The target is glucokinase (glk) from Thermotoga maritima.

Target sequence: MPKLKLIGVDLGGTTFSVGLVSEDGKILKKVTRDTLVENGKEDVIRRIAETILEVSDGEEAPYVGIGSPGSIDRENGIVRFSPNFPDWHNVPLTDELAKRTGKKVFLENDANAFVLGEKWFGAGRGHDHIVALTLGTGIGGGVVTHGYLLTGRDGIGAELGHVVVEPNGPMCNCGTRGCLEAVASATAIRRFLREGYKKYHSSLVYKLAGSPEKADAKHLFDAARQGDRFALMIRDRVVDALARAVAGYIHIFNPEIVIIGGGISRAGEILFGPLREKVVDYIMPSFVGTYEVVASPLVEDAGILGAASIIKERIGG

Starting nanobody (VHH), numbered sequentially along the chain: EVQLVESGGGLVQPGGSLRLSCAASGFTFRWYDMYWVRQAPGKGLEWVSEISIDSGETKYPDSVKGRFTISRDNAKNTLYLQMNSLRPEDTAVYYCAREDYDYSSGEYTFDYRGQGTLVTVSS

Computed backbone of the complex, before any changes:
């Protein structure tokens, strides 16, 4: 019997990507386009549809999964609103794309799509209790419990990046202080490095970056591996914040696995070693040995694989 | 709420010593550089000492260098100032302050400070 091919759409504010994905999670074809939100929603939808048809030309791929930023109505396939698409208000995205492609289209929030990608194609395979975080510009999260995506009453649950880990800490874009995102995101790391330059300008971080404006998480972790005192101070703050949050998720969800993706997760053991040790400091003894903390294996393809996994989740496979 | 509570001030003769303490609460003390500042009668705020989060760097102006020692205990959320060889010109209200950075001015501010503790150096 021929294996079904899956179409995953990773919709972003700057670019979108469409991938043709085998049933076992192999990306067979990928096309990336500029989103061009300024041209209006009709143009964006048309260009996504054209790219879907291009990627699936000559293939048996009747289903599309879309991961989108923002608030979504997953049952009706509607994007309620998104900061990435300021003129999008209750856009019936799945219906519009189905009309143009002749395919059945499913929609999920991008952070939830990430945990589904891990469940179906990544480190979450074979697990019914999964917590996943992406550490990028912001911090997205998703939860699978009893094998099902946790969505909450209004479909907006699992905002894992907004648990408070530092009382009266750094300001978060959500309007509060001390959120995990405000301490452990790529944006937070850049802010700490910019703030620290006046006092810590001799740090290896700035030598590696060439300037405080260019200093980022890569330079931080490279300097930390070499024993740079300032880099280790910031790494320790990031690790402490992550450990406090992860301990909370462990207590609340009793997961089999905690999966950490996004650009920061590529730091490797300079991040994960201390993180695993520090989590133990914050959990009840009964939870020791009940979970694993791992880096996501999906890397740069996580968005497309997450989107494709929506299909597997919705059609029971 | 951020709280800083200074103690240990008092009246002392020239050449004497005092140890000031500052109890911190309402924030994660170990992630912030800390300061002592002082205000003499009729004067503005004067920086007295600075300590990094790991105690690896301490800084003093020439007026107190060699006489004052800043330290911190991150486990107890406490900042200290050991003041030796005190002089009448050290008479001031001493404040413990948390570092805060203002991006618009590019300057550190000391808006997070306590009520202070009075040190009087007089024969």
């Amino acid at each position: 019997m021929p294996k079904l091919k899956l179409i995953g759409v990773d919709l972003g504010g700057t670019t979108f990507s469409v991938g043709l994905v085998s049933e076992d999670g192999k990306i067979l074809k990928k096309v990336t386009r500029d989103t061009l939100v300024e041209n209006g929603k009709e143009d964006v939808i048309r260009r996504i549809a054209e790219t879907i048809l291009e990627v699936s030309d000559g293939e048996e791929a009747p289903y599309v999964g879309i991961g989108s930023p923002g608030s979504i109505d997953r049952e009706n396939g509607i994007v309620r609103f998104s900061p990435n698409f300021p003129d999008w208000h209750n856009v019936p995205l799945t219906d519009e794309l189905a009309k143009r492609t002749g395919k059945k289209v499913f929609l999920e929030n991008d952070a939830n799509a990430f945990v589904l990608g891990e469940k179906w194609f990544g480190a979450g395979r074979g697990h019914d209790h999964i917590v996943a975080l992406t550490l990028g510009t912001g911090i997205g999260g998703g939860v699978v419990t009893h094998g099902y995506l946790l969505t909450g009453r209004d479909g907006i649950g699992a905002e894992l990046g907004h648990v408070v880990v530092e009382p009266n800490g750094p300001m978060c874009n959500c309007g509060t202080r001390g959120c995990l995102e405000a301490v452990a995101s790529a944006t937070a790391i850049r802010r700490f490095l910019r703030e620290g330059y006046k006092k810590y300008h001799s740090s290896l971080v700035y030598k590696l970056a060439g300037s405080p404006e260019k200093a980022d998480a890569k330079h931080l972790f490279d300097a930390a591996r070499q024993g740079d005192r300032f880099a280790l101070m910031i790494r320790d703050r990031v690790v402490d914040a992550l450990a406090r949050a992860v301990a909370g998720y462990i207590h609340i969800f009793n997961p089999e696995i905690v999966i950490i993706g996004g650009g920061i997760s590529r730091a490797g053991e300079i991040l994960f070693g201390p993180l695993r040790e520090k989590v133990v400091d914050y959990i009840m003894p009964s939870f020791v040995g009940t979970y694993e903390v791992v880096a996501s294996p999906l890397v740069e393809d996580a968005g497309i694989l997450g989107a494709a996994s929506i299909i597997k989740e919705r059609i029971g496979g | 709420e951020v709280q800083l509570v200074e103690s240990g001030g008092g009246l002392v003769q020239p050449g004497g010593s005092l140890r000031l303490s500052c109890a911190a609460s309402g924030f994660t003390f170990r992630w912030y550089d800390m300061y002592w500042v002082r205000q003499a009668p009729g004067k503005g705020l004067e920086w007295v000492s600075e300590i990094s989060i790991d105690s690896g760097e301490t800084k003093y102006p020439d007026s107190v260098k060699g006489r004052f020692t800043i330290s911190r205990d991150n486990a107890k959320n406490t900042l200290y100032l050991q003041m030796n060889s005190l002089r009448p010109e050290d008479t001031a209200v001493y404040y413990c302050a948390r570092e805060d950075y203002d991006y618009s001015s590019g300057e550190y501010t000391f808006d997070y400070r306590g009520q202070g503790t009075l040190v009087t150096v007089s024969s």

All structures and binding effects described here come from computation, not from measurement.

Trial 1 makes four mutations in the binder: Thr28 to Ile, Ile53 to Thr, Glu57 to Tyr and Tyr103 to Glu. This variant is predicted to be a stronger binder than the starting design. In CDR1, Ile28 rests against the target's loop residues Glu166 and Pro167, which threonine only grazes. In CDR2, Thr53 keeps the contact with target Met233, while Tyr57 gives up a salt bridge to target Arg229 for a faint contact with target Lys199. In CDR3, Tyr103 lies against target Arg191 and Glu195 and hydrogen bonds to the latter; Glu103 instead forms a salt bridge with Arg191, at the price of sitting near the like charge of Glu195.

The binder's unchanged Arg30 also gains a salt bridge to target Asp240, close to the positive target residues Arg244 and Lys278. Added nonpolar packing and new charge pairs plausibly outweigh the losses, though no single mutation can take the credit. All four are carried forward as the working design.

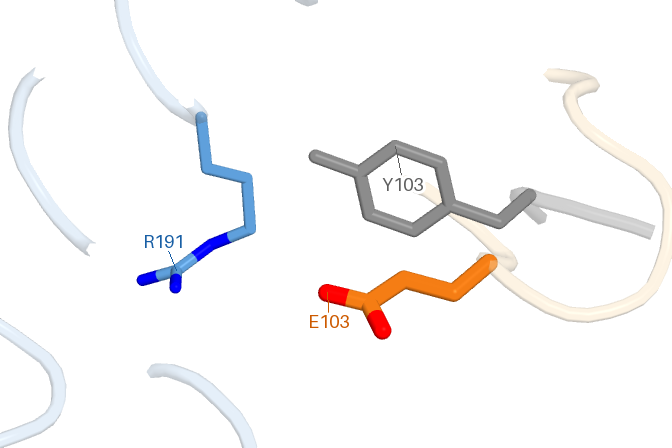
Binder Tyr103 to Glu beside target Arg191, with the old binder laid onto the new pose, the old side chain in gray, the new one in orange and the target residue in blue. The close-ups each come from a single predicted structure, whose polar contacts are dashed; only those that persist from model to model count as bonds in the text.

Trial 2 changes Asp100 to Glu and Tyr112 to His, both in the binder's CDR3. Relative to the working design, the pair is predicted to be neutral for binding. The longer Glu100 turns a marginal contact with target Arg177 into a salt bridge, while His112 loses the tyrosine's light touch on that arginine. Elsewhere, binder Glu103 pairs with target Arg194, and binder Glu107 and Tyr108 engage target Lys198. The contacts do not explain why these additions bring no net gain. Neither mutation is kept.

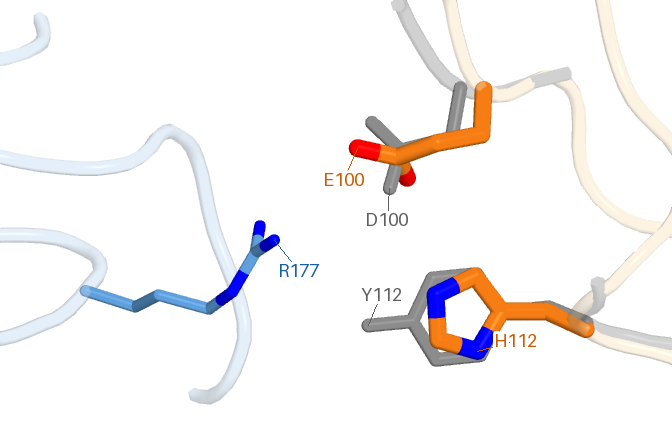
Binder Asp100 to Glu and Tyr112 to His, with target Arg177.

Trial 3 alters CDR2 with Glu50 to Tyr, Ser52 to Val and Asp54 to Gln. Given these mutations, the binder is expected to bind far worse. In the working design, Glu50 forms a salt bridge with target Lys199, Ser52 sits against target Tyr200, and Asp54 holds target Arg229 through a salt bridge, packing and a backbone hydrogen bond. The variant cannot be placed reliably on the target, so its contacts are unknown. Removing two acids that face basic residues is a likely cause, although the added bulk may also matter. The working design stands.

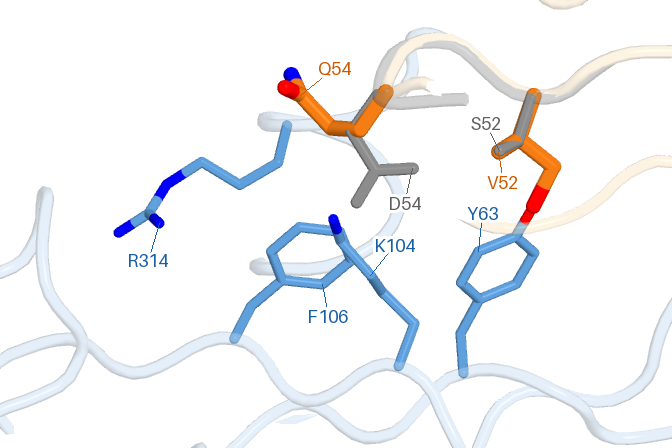
Binder Asp54 to Gln and Ser52 to Val, with the old binder laid onto the new pose and target Tyr63, Lys104, Phe106 and Arg314 drawn.

Trial 4 changes only binder Thr53 to Leu, which seems to enhance the modelled affinity. Both side chains lie against Met233 on a target helix, so the partner stays the same. Leucine is larger and has no hydroxyl, and it probably offers a better nonpolar surface to the flexible, hydrophobic methionine. Here the gain belongs to one mutation, and Leu53 joins the working design.

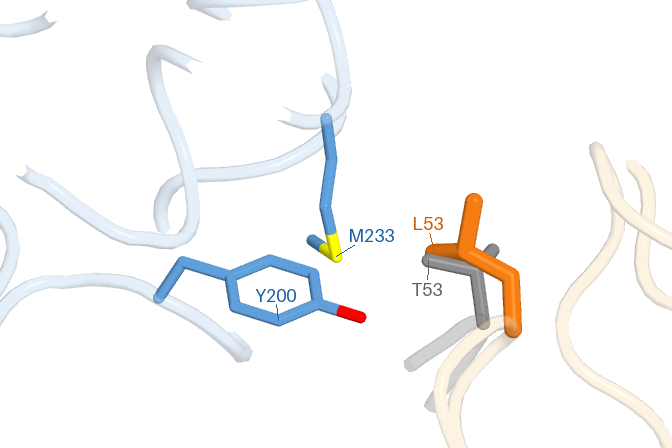
Binder Thr53 to Leu, with target Tyr200 and Met233.

Trial 5 combines Leu53 to Val with Asp100 to Glu. The result is computed to be as effective a binder as the working design. Val53 still meets target Met233, Glu100 makes a salt bridge to target Arg177 where aspartate has no lasting contact, and binder Tyr35 gains a hydrogen bond to target Lys199. A small loss from the shorter hydrophobic side chain may offset a small gain from the bridge, or both changes may matter little. The variant is set aside.

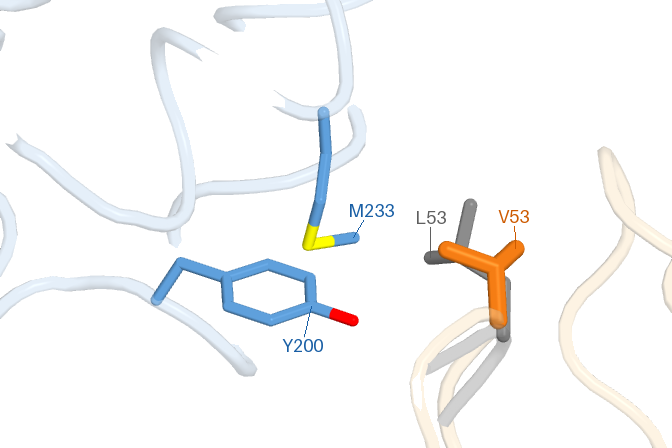
Binder Leu53 to Val, with target Tyr200 and Met233.

Trial 6 makes Ser104 to Glu and Tyr112 to Val in CDR3. Together they are expected to be neutral for binding. Binder position 104 has no stable partner before or after, and Val112 drops the glancing contact with target Arg177. Other contacts shift, with binder Glu103 settling against target Met171 and away from target Glu195, but to no overall effect. The ring at binder position 112 appears to contribute little. The working design is unchanged.

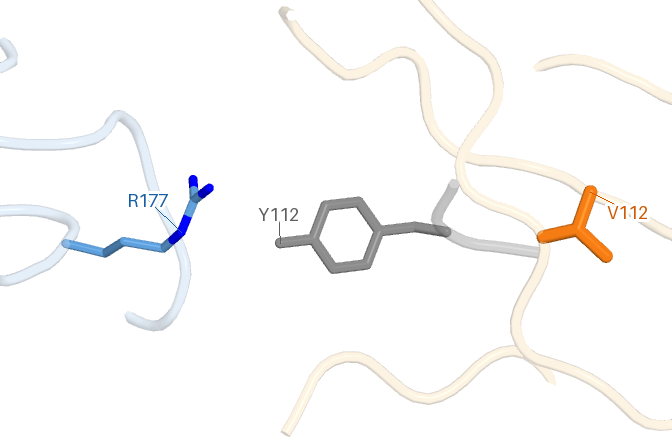
Binder Tyr112 to Val, with target Arg177.

Trial 7 changes the CDR2 neighbours Ser52 to Asn and Leu53 to Thr. With both, the binder is predicted to bind about as well as before. Asn52 hydrogen bonds to target Tyr200, which serine only brushes here, while Thr53 retains little of leucine's contact with target Met233. Since trial 4 favors leucine over threonine, the new hydrogen bond may be compensating for poorer packing. Neither mutation goes forward.

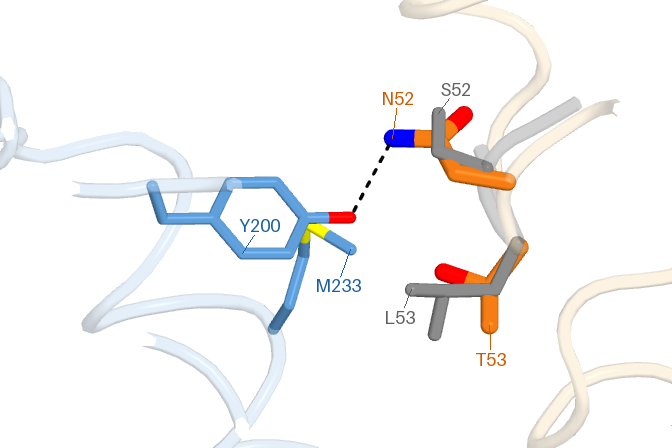
Binder Ser52 to Asn and Leu53 to Thr, with target Tyr200 and Met233.

Trial 8 pairs Leu53 to Met with Ser105 to Thr, and this seems to leave the computed affinity intact. Binder Met53 lies against target Met233 as leucine does, and position 105 in CDR3 makes no persistent contact in either form. Next door, binder Asp54 adds packing and a backbone hydrogen bond with target Arg229. Methionine looks like another workable nonpolar side chain at this site, but the working design stays as it is.

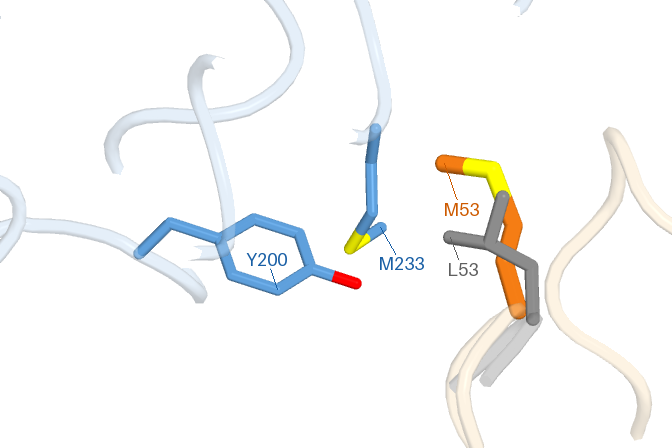
Binder Leu53 to Met, with target Tyr200 and Met233.

Trial 9 makes Ile28 to Val in CDR1 and Lys59 to Glu in CDR2. This variant is predicted to be a weaker binder than the working design. One carbon smaller, Val28 keeps the contact with target Glu166 but loses target Pro167. Binder position 59 has no steady partner with either charge. Lost packing against the proline ring is a reasonable explanation, though an indirect effect of the charge reversal cannot be separated from it. Both mutations are dropped.

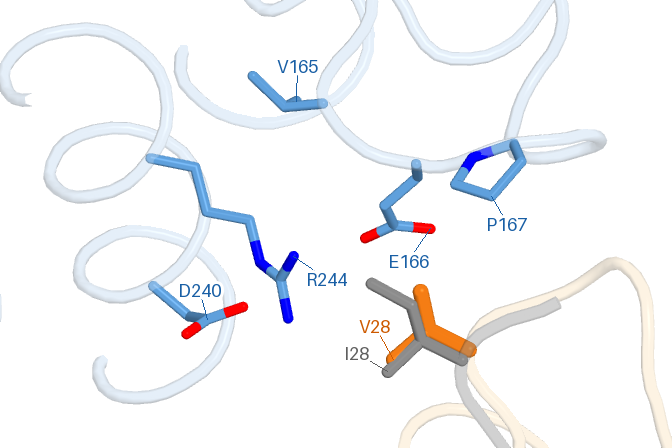
Binder Ile28 to Val, with target Val165, Glu166, Pro167, Asp240 and Arg244.

Trial 10 brings together Asp100 to Glu and Ser104 to Glu. Relative to the working design, the pair is predicted to be slightly beneficial for binding. Glu100 again forms the salt bridge to target Arg177 that Asp100 lacks in the working design, while Glu104, like serine, finds no lasting partner. The extra reach at position 100 may help, as may more negative charge near a largely basic surface. Each mutation has appeared in a neutral combination and neither is tested alone, so the small gain belongs to the pair. Both enter the working design.

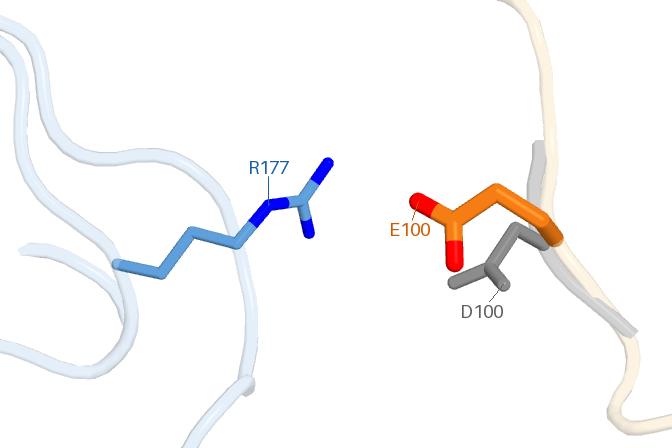
Binder Asp100 to Glu, with target Arg177.

Trial 11 makes Lys59 to Glu, Glu104 to Ser and Tyr112 to His. Given these three, the binder is expected to bind worse. Binder positions 59 and 104 have no stable target contact before or after, and His112 loses only a light touch on target Arg177, so the contacts do not readily explain the decline. Lys59 to Glu is shared with trial 9, which makes it a suspect without isolating it. The working design is retained.

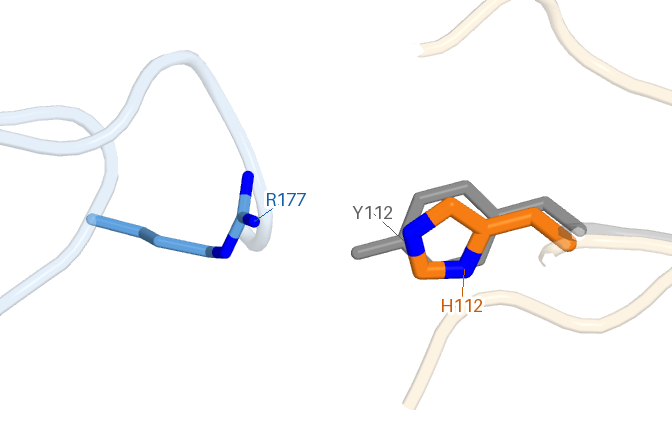
Binder Tyr112 to His, with target Arg177.

Trial 12 changes Leu53 to His, Glu100 to Asp and Glu104 to Ser. The set seems to diminish the predicted affinity greatly. His53 touches target Tyr200 as well as Met233, and Asp100 manages to keep the salt bridge to target Arg177. Binder Tyr32 gains a hydrogen bond to target Glu166, while binder Tyr108 loses its packing against target Lys199. The two reversions merely undo the slight gain of trial 10, which points to His53 for most of the loss. Its polar, rigid ring probably suits this nonpolar patch poorly, even though it makes contact. None of these mutations is kept.

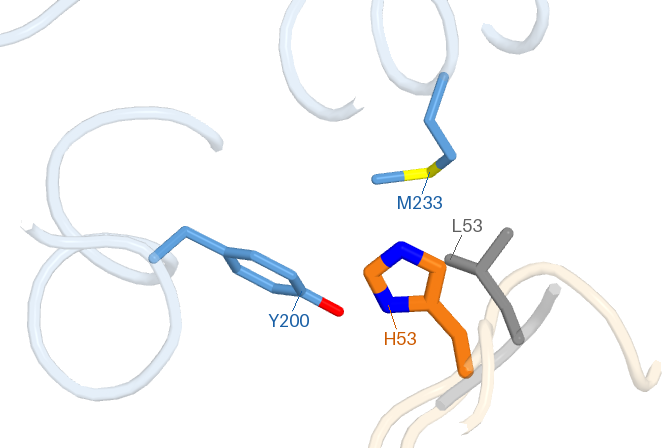
Binder Leu53 to His, with target Tyr200 and Met233.

Trial 13 changes Gly56 to Glu in CDR2. The variant is modelled as an equally effective binder. Glu56 lies against target Arg229, which glycine scarcely reaches, but forms no salt bridge. That arginine already pairs with binder Asp54, so another acid may have little to add. The working design keeps Gly56.

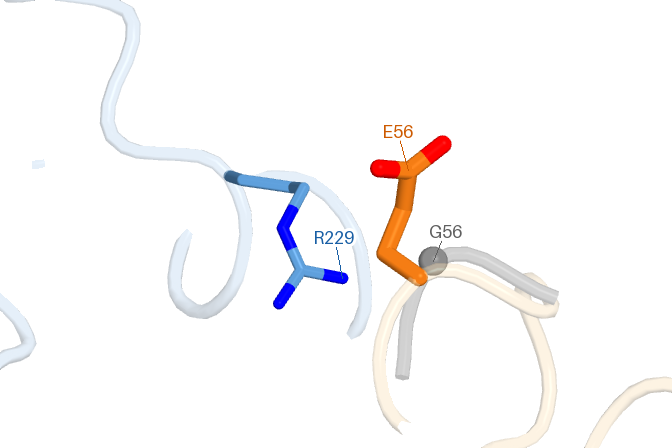
Binder Gly56 to Glu, with target Arg229.

Trial 14 changes Arg30 to Phe in CDR1. This is predicted to be severely detrimental to binding. Binder Arg30 forms a salt bridge with target Asp240, despite the nearby positive charges of target Arg244 and Lys278. With phenylalanine, no trustworthy bound arrangement emerges. The charge pair is probably worth more than any relief from repulsion, and an aromatic ring may fit badly among these charged groups. Arg30 stays.

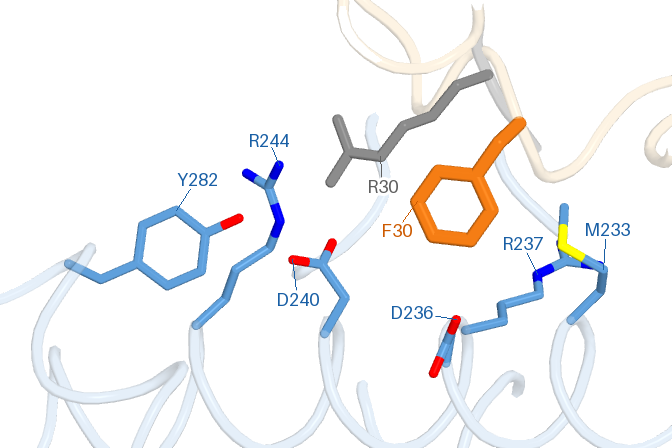
Binder Arg30 to Phe, with target Met233, Asp236, Arg237, Asp240, Arg244 and Tyr282.

The best design overall is the working design from trial 10, predicted to bind far better than the start and with a confidently modelled interface. It carries Thr28 to Ile, Ile53 to Leu, Glu57 to Tyr, Asp100 to Glu, Tyr103 to Glu and Ser104 to Glu.

Final sequence: EVQLVESGGGLVQPGGSLRLSCAASGFIFRWYDMYWVRQAPGKGLEWVSEISLDSGYTKYPDSVKGRFTISRDNAKNTLYLQMNSLRPEDTAVYYCAREEYDEESGEYTFDYRGQGTLVTVSS

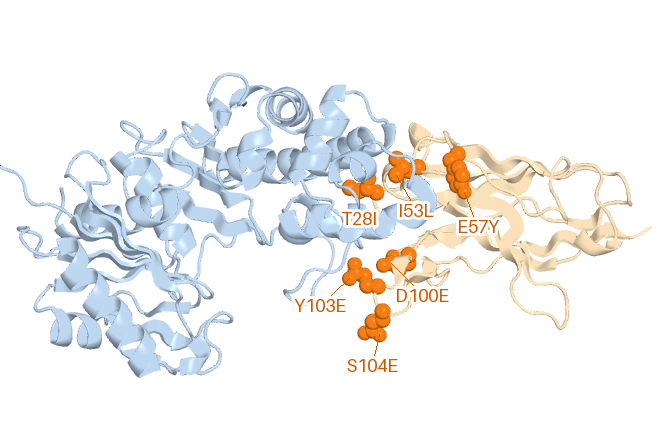
The whole final complex, with the target in pale blue, the binder in pale orange and the side chains that differ from the start as orange spheres.

Against this target, the predictions favor acidic side chains placed to meet its lysines and arginines. Binder Asp33, Glu50 and Glu99 surround target Lys199, while binder Asp54, Glu100, Glu103 and Glu107 pair with target Arg229, Arg177, Arg194 and Lys198, respectively. The charges run the other way at binder position 30, where arginine is favored opposite target Asp240.

The predictions also favor nonpolar packing: leucine or perhaps methionine at binder position 53 against target Met233, and probably isoleucine at 28 against target Glu166 and Pro167. The binder's aromatic Trp31, Tyr101 and Tyr108 lie along the target's helices, though no trial varies them. The changes to avoid are histidine at 53, phenylalanine at 30, the combined replacement of Glu50, Ser52 and Asp54 and, less certainly, valine at 28 or glutamate at 59. An added contact often leaves predicted binding unchanged, so the models favor preserving the established charge pairs and matching each side chain to the chemistry it faces.